# Mutating a nanobody against a GNAT family N-acetyltransferase

The starting design is a nanobody that lays its CDR3 loop among the helices and loops of a bacterial GNAT family N-acetyltransferase, while CDR1, CDR2 and the framework rest along one target helix. Every structure and binding effect described here is computed rather than measured.

Target: MIRIRKAKDSDFNDIWEIFHQVVKRGDTFAFDPKASKEDCSTLWMSPPVHTYVAEIQNKILGTYILRKNQPGLGAHVANAAYMVHPEARGQGIGKAMGSHSIKRARKLGFSAIQFNFVVSTNLVALQLWFKLGFKIVGTVPKAFHHTNLGLVDVYVMHRFV

Starting design: QVQLVETGGGLVQPGGSLRLSCTASGYTYDDYIDNWVRQAPGKGLEWLSGIESKSGYTYYVDSVKGRFTISRDNAKNTLYLQMNSLQPDDTAVYFCARADDDDNFQYGKTYWGQGTQVTVSS

Modelled complex:
Amino acid sequence: MIRIRKAKDSDFNDIWEIFHQVVKRGDTFAFDPKASKEDCSTLWMSPPVHTYVAEIQNKILGTYILRKNQPGLGAHVANAAYMVHPEARGQGIGKAMGSHSIKRARKLGFSAIQFNFVVSTNLVALQLWFKLGFKIVGTVPKAFHHTNLGLVDVYVMHRFV
Amino acid sequence: QVQLVETGGGLVQPGGSLRLSCTASGYTYDDYIDNWVRQAPGKGLEWLSGIESKSGYTYYVDSVKGRFTISRDNAKNTLYLQMNSLQPDDTAVYFCARADDDDNFQYGKTYWGQGTQVTVSS
Repeated sequence: MIRIRKAKDSDFNDIWEIFHQVVKRGDTFAFDPKASKEDCSTLWMSPPVHTYVAEIQNKILGTYILRKNQPGLGAHVANAAYMVHPEARGQGIGKAMGSHSIKRARKLGFSAIQFNFVVSTNLVALQLWFKLGFKIVGTVPKAFHHTNLGLVDVYVMHRFV
Repeated sequence: QVQLVETGGGLVQPGGSLRLSCTASGYTYDDYIDNWVRQAPGKGLEWLSGIESKSGYTYYVDSVKGRFTISRDNAKNTLYLQMNSLQPDDTAVYFCARADDDDNFQYGKTYWGQGTQVTVSS
């Protein structure tokens, strides 16, 4: 059974392990593959970011964040980012976090979730976001340097909550 | 080795129709989503449509909804894209792609075909 809860400070080493593995691949996130543990703490854990973890049998296998997409007059739209542990295959972690974040964003007062940077070649992510009711609202040409494919497009995706 | 082979591309006049096929082999998992993706000259990849292996549920980008229809023949392990009302800006290489229905979007696998050319011109 997947449990999703607000992250605690004591979760940070588990969150860092996932973050480090994901960003060093250089194929699904725009973060610097050499991002430090301090970078992770700032990006993923520091207020005003809302941080959640997904667990199975007390093992953290995923994490996501919600934050204001833009400050000020754009703050009613959330931005979200999600990471799944390399070992978490076929267990429903990504879908569980995606579904949870939609409800959480509404409860936090956001009217919508916007993804600014969905790599166009990541069909696993894309198909999950479509299942959860997101739509492509824009394409940014050649906005991501894929380690194997070179410059590829990214999508802007959106849904109301 | 997983192979996806597209067929059915060609030259068609504006307003015309084509049906693309994609035959998969070497894939042994039951849970996947099959996708059609296209690449116009000098442009990036554009995802068009997907179909779930188990439920048969279909997804479309808004720009092709109502004109394109994705379907599968499970007995033939073949994916189809029926394309109607084609216009010159539909000209592209069309790829089928099979993605594990694995919601680990960092580590899930995607397999790509070689592509088939569709040209819409008078």

Numbering is sequential along each chain and follows no antibody scheme. Mutated residues are always the binder's, and the partners they touch are the target's. Each candidate is made from, and compared with, the parent: the best design so far.

## 1. Asp102 to Ile

Q: Asp102 in CDR3 forms a salt bridge with Arg89 and a hydrogen bond to the Gly90 backbone. Does Ile make a better binder?

A: No, a worse one is predicted. Ile only grazes Val124 and Leu128. Binder Asp101 takes over Arg89 but gives up Lys131, suggesting that replacing the missing charge comes at a cost.

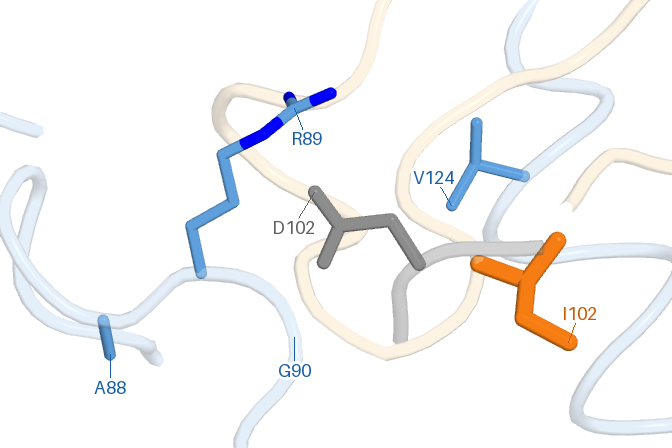
Asp102 to Ile near target Arg89, Gly90 and Val124, with the old side chain gray, the new one orange and target residues blue. Only one of the repeated predictions is pictured each time, with dashes for its possible hydrogen bonds; the text follows the consensus of the predictions, so the two can differ.

## 2. Asp103 to Phe, Tyr107 to Glu

Q: In CDR3, Asp103 hydrogen-bonds to the backbone from Gly92 to Lys95, and Tyr107 touches Gln21, Arg25 and Pro86. Do these mutations improve, impair or maintain binding?

A: They likely impair predicted binding. Phe103 leaves that backbone for Leu128 and Lys131. Glu107 bonds to His146 but sits near the like-charged Asp27. Either mutation could be responsible.

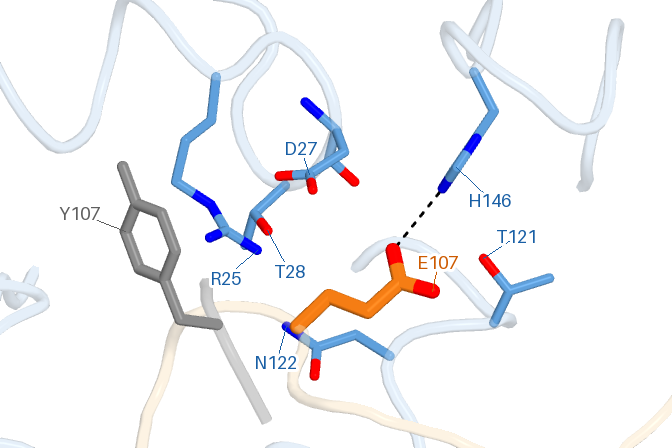
Tyr107 to Glu near target Asp27, Thr28 and His146, with the old binder laid onto the new pose.

## 3. Tyr59 to Ser, Gln106 to Glu

Q: Tyr59 in CDR2 rests against Phe130 and Lys131. Gln106 in CDR3 touches Val22 and Met83 and bonds to the Tyr82 and Val84 backbones. Would I regret ordering this pair?

A: No, predicted binding improves, and this becomes the parent. Ser59 keeps Phe130 and hydrogen-bonds to Gln127, while Glu106 lies against target Val22 and Phe29. Binder Glu52 and Tyr57 also reach Gln127, so CDR2 may settle better, though neither mutation is tested alone.

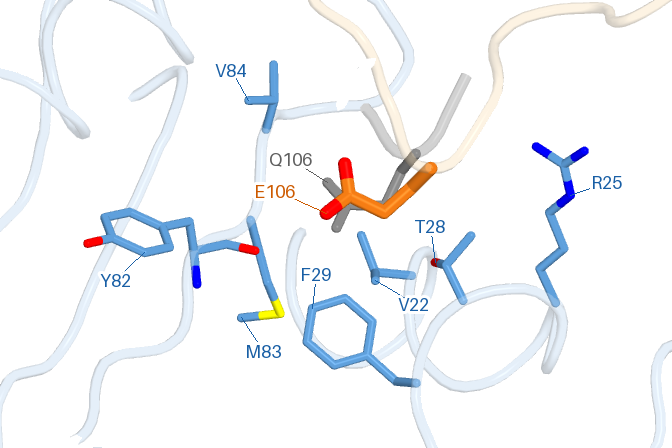
Gln106 to Glu among target Val22, Phe29, Tyr82 and Val84.

## 4. Glu52 to Ile, Ala97 to His, Asp100 to Ile

Q: Glu52 in CDR2 pairs with Lys131. In CDR3, Ala97 brushes Leu123 and Asp100 pairs with Arg89. Do these mutations make a better binder?

A: No, the prediction is far worse, and no reliable pose emerges. Removing both salt-bridging acids may contribute, as may crowding by His.

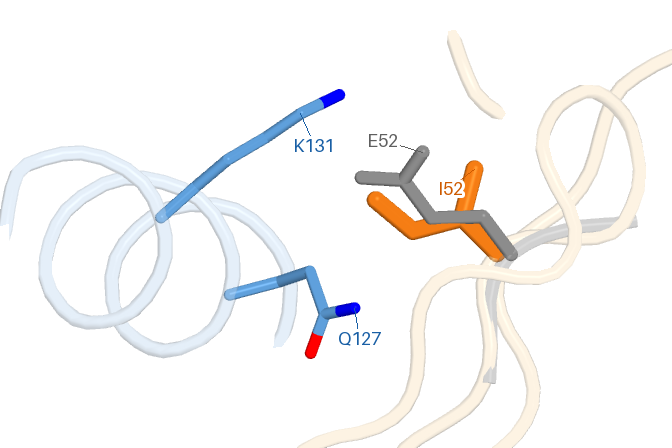
Glu52 to Ile beside target Gln127 and Lys131, with the variant laid onto the parent's pose.

## 5. Asn35 to Trp, Asp101 to Gln, Tyr107 to Leu

Q: Asn35 in CDR1 touches Leu123, Asp101 in CDR3 skims Lys95 and Val124, and Tyr107 bonds to the Gln21 and Val22 backbones. Is binding improved, impaired or maintained?

A: Likely impaired, by prediction. Trp35 adds Val124, but Gln101 has no lasting partner and Leu107 only grazes Arg25. Losing the tyrosine's hydrogen bonds may outweigh the new packing.

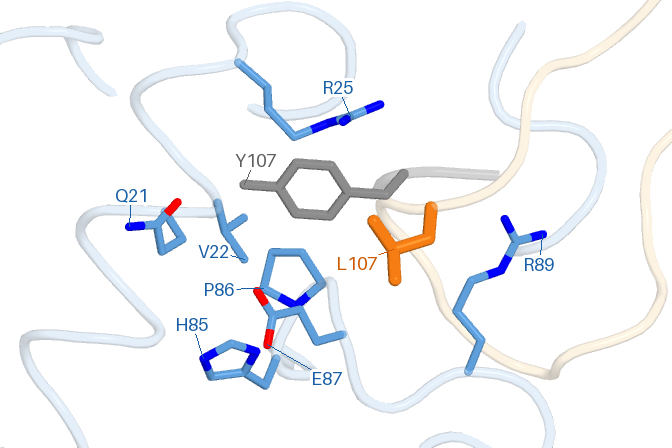
Tyr107 to Leu near target Gln21, Val22, Arg25 and Pro86.

## 6. Glu52 to Tyr

Q: Glu52 lies against Gln127 and forms a salt bridge with Lys131. Would I regret ordering Tyr?

A: Probably; predicted binding gets worse. Tyr bonds to the Gln127 backbone and leans on Lys131, but a neutral ring apparently cannot replace the charge pair.

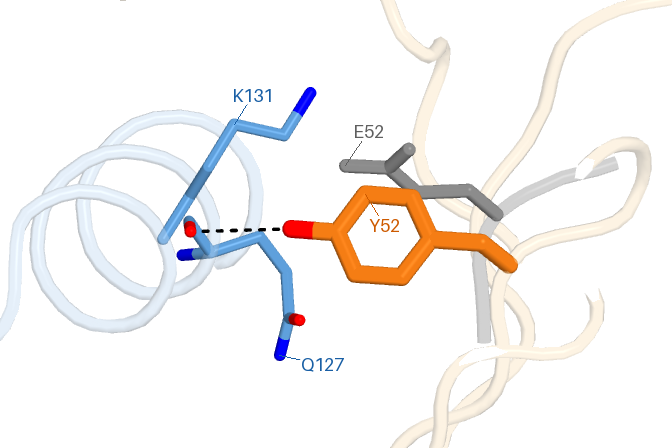
Glu52 to Tyr beside target Gln127 and Lys131.

## 7. Asp101 to Arg

Q: Asp101 makes only glancing contact with Lys95 and Val124. Does Arg make a better binder?

A: No, it is modelled as a worse one. Arg finds no steady partner, and the side chain of binder Asp103 loses its bonds to Ile93 and Gly94. Reversing the charge may unsettle the loop.

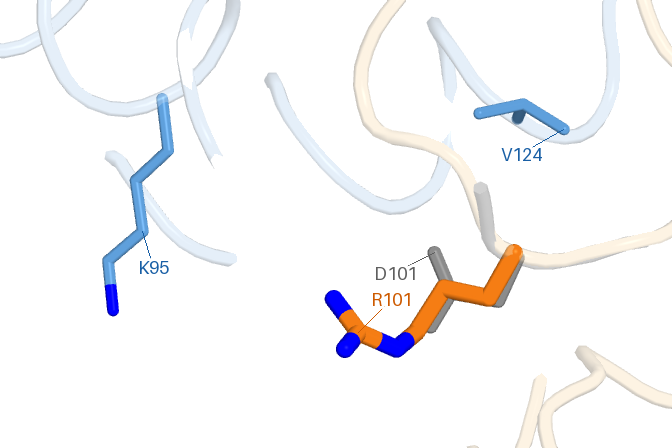
Asp101 to Arg near target Lys95 and Val124.

## 8. Ile33 to Ala, Asn104 to Ser, Glu106 to Tyr

Q: Ile33 in CDR1 touches Val124 and Gln127. In CDR3, Asn104 meets Pro86 and Arg89, and Glu106 meets target Val22 and Phe29. Does this set improve, impair or maintain binding?

A: It is predicted to impair it greatly. Tyr106 adds Thr28 and Tyr82, but Ala33 loses Val124, Ser104 loses Pro86, and binder Asp103 sheds bonds to the target backbone. The bulky ring may displace CDR3, though its effect is not isolated.

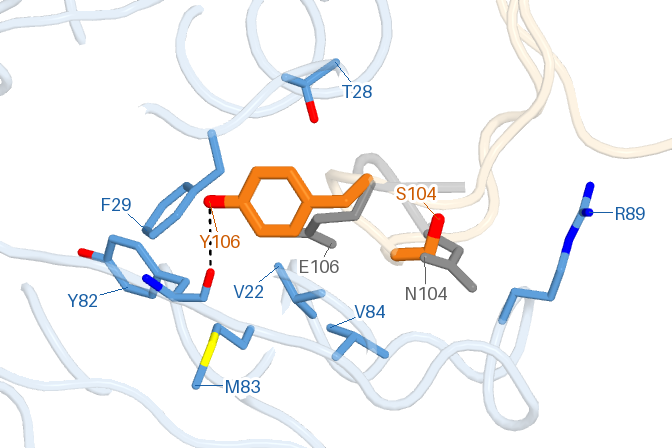
Glu106 to Tyr and Asn104 to Ser near target Val22, Thr28, Tyr82 and Arg89.

## 9. Thr110 to Gln

Q: Thr110 in CDR3 scarcely reaches Leu123. Would I regret ordering Gln?

A: No, computed binding improves, and this becomes the parent. Gln rests against Leu123 and hydrogen-bonds to the Thr121 and Leu123 backbones. Its longer side chain probably spans a gap that Thr cannot.

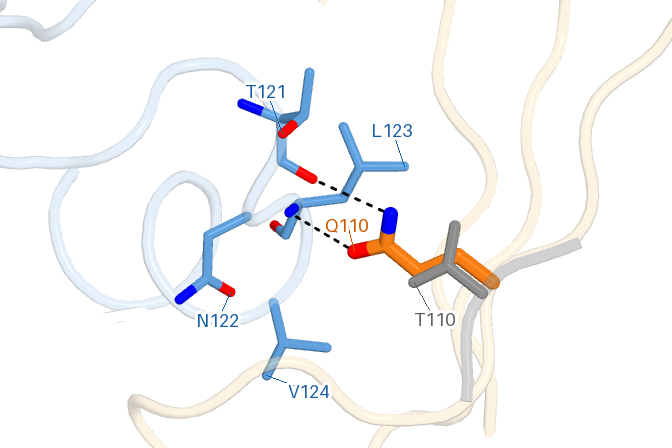
Thr110 to Gln beside target Thr121, Asn122 and Leu123.

## 10. Ile33 to Trp, Ser55 to Glu, Asp103 to Asn

Q: Ile33 touches Val124 and Gln127, Ser55 in CDR2 brushes Lys131, and Asp103 grips the backbone from Gly92 to Lys95. Do these mutations make a better binder?

A: No, a far worse one is predicted. Trp33 keeps only Gln127, Glu55 has no stable contact, and Asn103 keeps Lys95 but turns toward Lys131. Backbone NH groups at the start of a helix favor a negative charge, which may explain why Asn moves away.

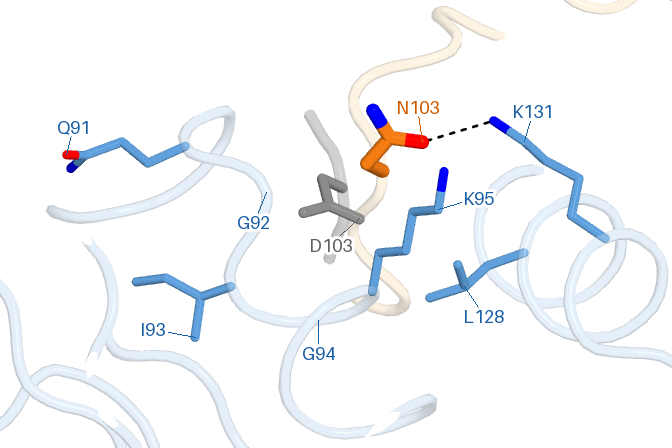
Asp103 to Asn near target Gly92, Lys95 and Lys131.

## 11. Asp103 to Phe

Q: Asp103 holds that same helix start, at Gly92 to Lys95. Does Phe alone improve, impair or maintain binding?

A: It likely impairs modelled binding. Phe keeps a main-chain bond to Gly94 and touches Lys95 and Leu128. Its ring cannot supply the carboxylate's hydrogen bonds, a likely cost in candidate 2 as well.

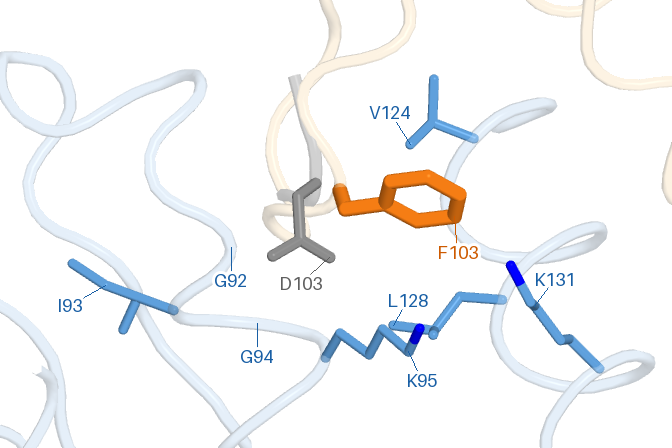
Asp103 to Phe near target Gly94, Lys95 and Leu128.

## 12. Ser59 to Tyr, Tyr107 to Pro, Gln110 to Lys

Q: Ser59 bonds to Gln127, Tyr107 now lies by Thr121, Asn122 and His146, and Gln110 holds Thr121 and Leu123. Would I regret ordering these?

A: Probably; predicted binding gets much worse. Tyr59 loses Gln127, Pro107 loses Thr121 and His146 while meeting Arg25 and Asp27, and Lys110 keeps only Thr121. Lost side-chain hydrogen bonds plausibly add up.

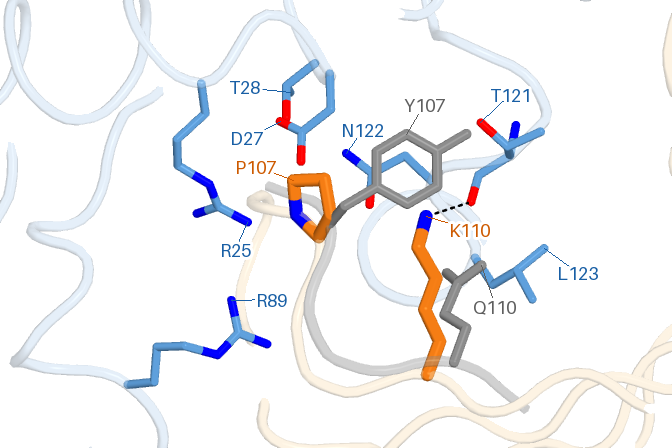
Tyr107 to Pro and Gln110 to Lys near target Arg25, Asp27, Thr121 and Leu123.

## 13. Ser59 to Tyr, Glu106 to Tyr, Gln110 to Val

Q: Ser59 bonds to Gln127, Glu106 touches Val22, and Gln110 bonds to Thr121 and Leu123. Does this combination make a better binder?

A: No, it is computed to be far worse. Tyr106 adds Thr28 and Tyr82, but Tyr59 keeps only Phe130 and Val110 touches Leu123 without hydrogen bonding. Binder Glu52 also loses its salt bridge, so the extra packing seems a poor trade.

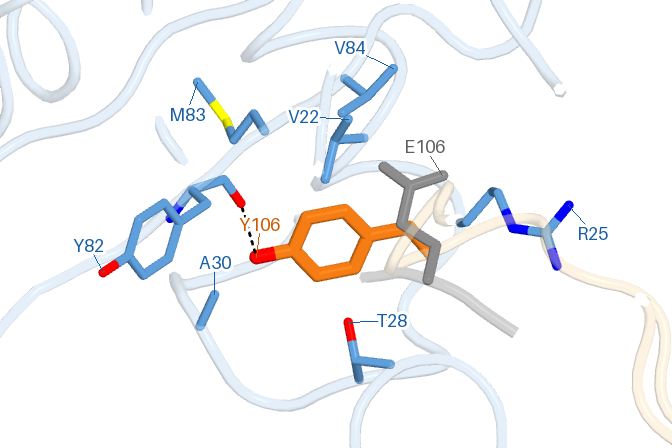
Glu106 to Tyr near target Val22, Arg25, Thr28 and Tyr82.

## 14. Tyr29 to Phe, Ile33 to Val, Tyr107 to Glu

Q: Tyr29 in CDR1 has no steady partner, Ile33 touches Val124 and Gln127, and Tyr107 lies among Thr28, Thr121, Asn122 and His146. Is binding improved, impaired or maintained?

A: Likely improved, by prediction, and this becomes the parent. Binder Phe29 stays off the interface, Val33 keeps Gln127, and Glu107 hydrogen-bonds to Thr121 and His146. Those bonds may help, but no mutation is isolated. Unlike in candidate 2, Glu107 here comes with binder Asp103 intact and no close approach to target Asp27.

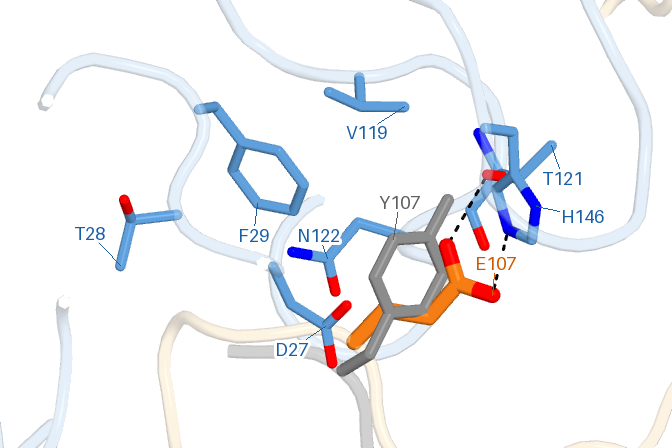
Tyr107 to Glu near target Thr121, Asn122 and His146.

## 15. Tyr57 to Arg, Asp101 to Glu, Asn104 to Asp

Q: Tyr57 in CDR2 contacts Gln127 and Lys131, Asp101 skims Lys95 and Val124, and Asn104 rests on Arg89. Would I regret ordering this set?

A: Probably; expected binding falls sharply. Glu101 and Asp104 gain salt bridges to Lys131 and Arg89 respectively, yet Arg57 loses touch with the target and other CDR2 contacts loosen. Repulsion from target Lys131 may contribute.

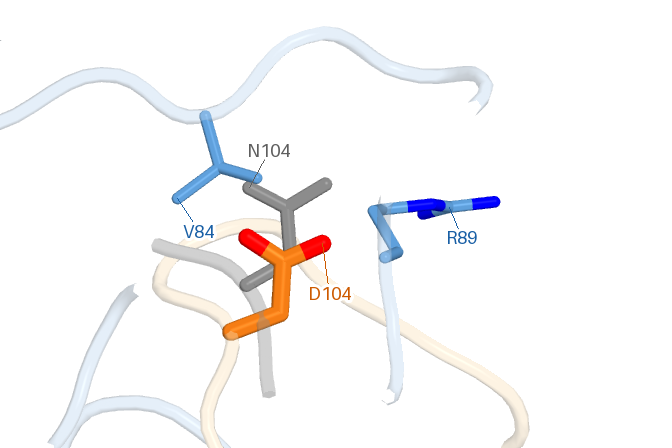
Asn104 to Asp beside target Val84 and Arg89.

## 16. Ala99 to Tyr, Asp103 to Gln, Glu106 to Ile

Q: In CDR3, Ala99 touches Leu123, Asp103 bonds along Gly92 to Lys95, and Glu106 touches Val22. Do these mutations make a better binder?

A: No, a far worse one is predicted, with a pose too uncertain to show contacts. Crowding by Tyr99 and loss of the Asp103 charge are possible causes.

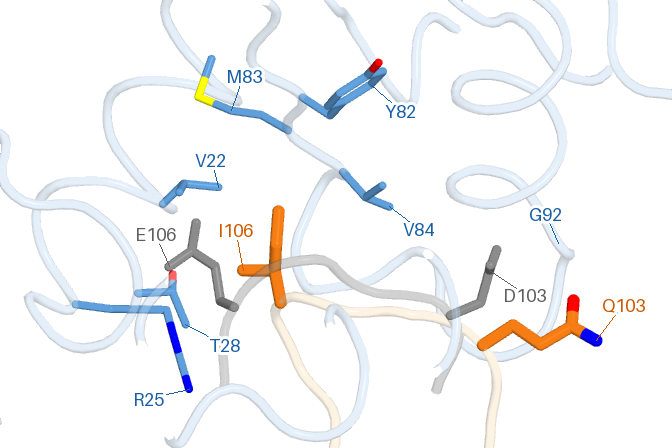
Asp103 to Gln and Glu106 to Ile, with target Val22, Tyr82 and Gly92.

## What this target wants

The best design is candidate 14, predicted to bind far better than the start and with a confidently modelled interface. It carries Tyr29 to Phe, Ile33 to Val, Tyr59 to Ser, Gln106 to Glu, Tyr107 to Glu and Thr110 to Gln.

Final design: QVQLVETGGGLVQPGGSLRLSCTASGYTFDDYVDNWVRQAPGKGLEWLSGIESKSGYTSYVDSVKGRFTISRDNAKNTLYLQMNSLQPDDTAVYFCARADDDDNFEEGKQYWGQGTQVTVSS

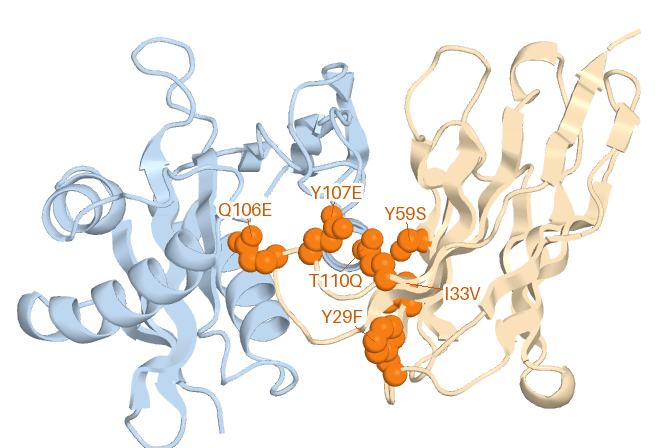
The final complex, with the target pale blue, the binder pale orange and side chains that differ from the start as orange spheres.

The predictions favor precisely placed acids on the binder: Glu52 against Lys131, Asp102 against Arg89, and Asp103 on the backbone from Gly92 to Lys95. They also favor a long, neutral hydrogen-bonding side chain at 110. Small Ser59, Val33 and the glutamates at 106 and 107 are supported only in combination.

Binder aromatics supply hydrophobic packing, though none of these is tested by mutation: Phe105 sits among Tyr82, Val84, Leu128 and Trp129, Trp47 on Leu126 and Phe130, and Trp112 on Leu123.

The predictions disfavor hydrophobic replacements for the key acids, Arg at 101, and combinations that put Tyr at 106 or loosen CDR2. New packing or salt bridges are not expected to help reliably when established contacts are lost to gain them.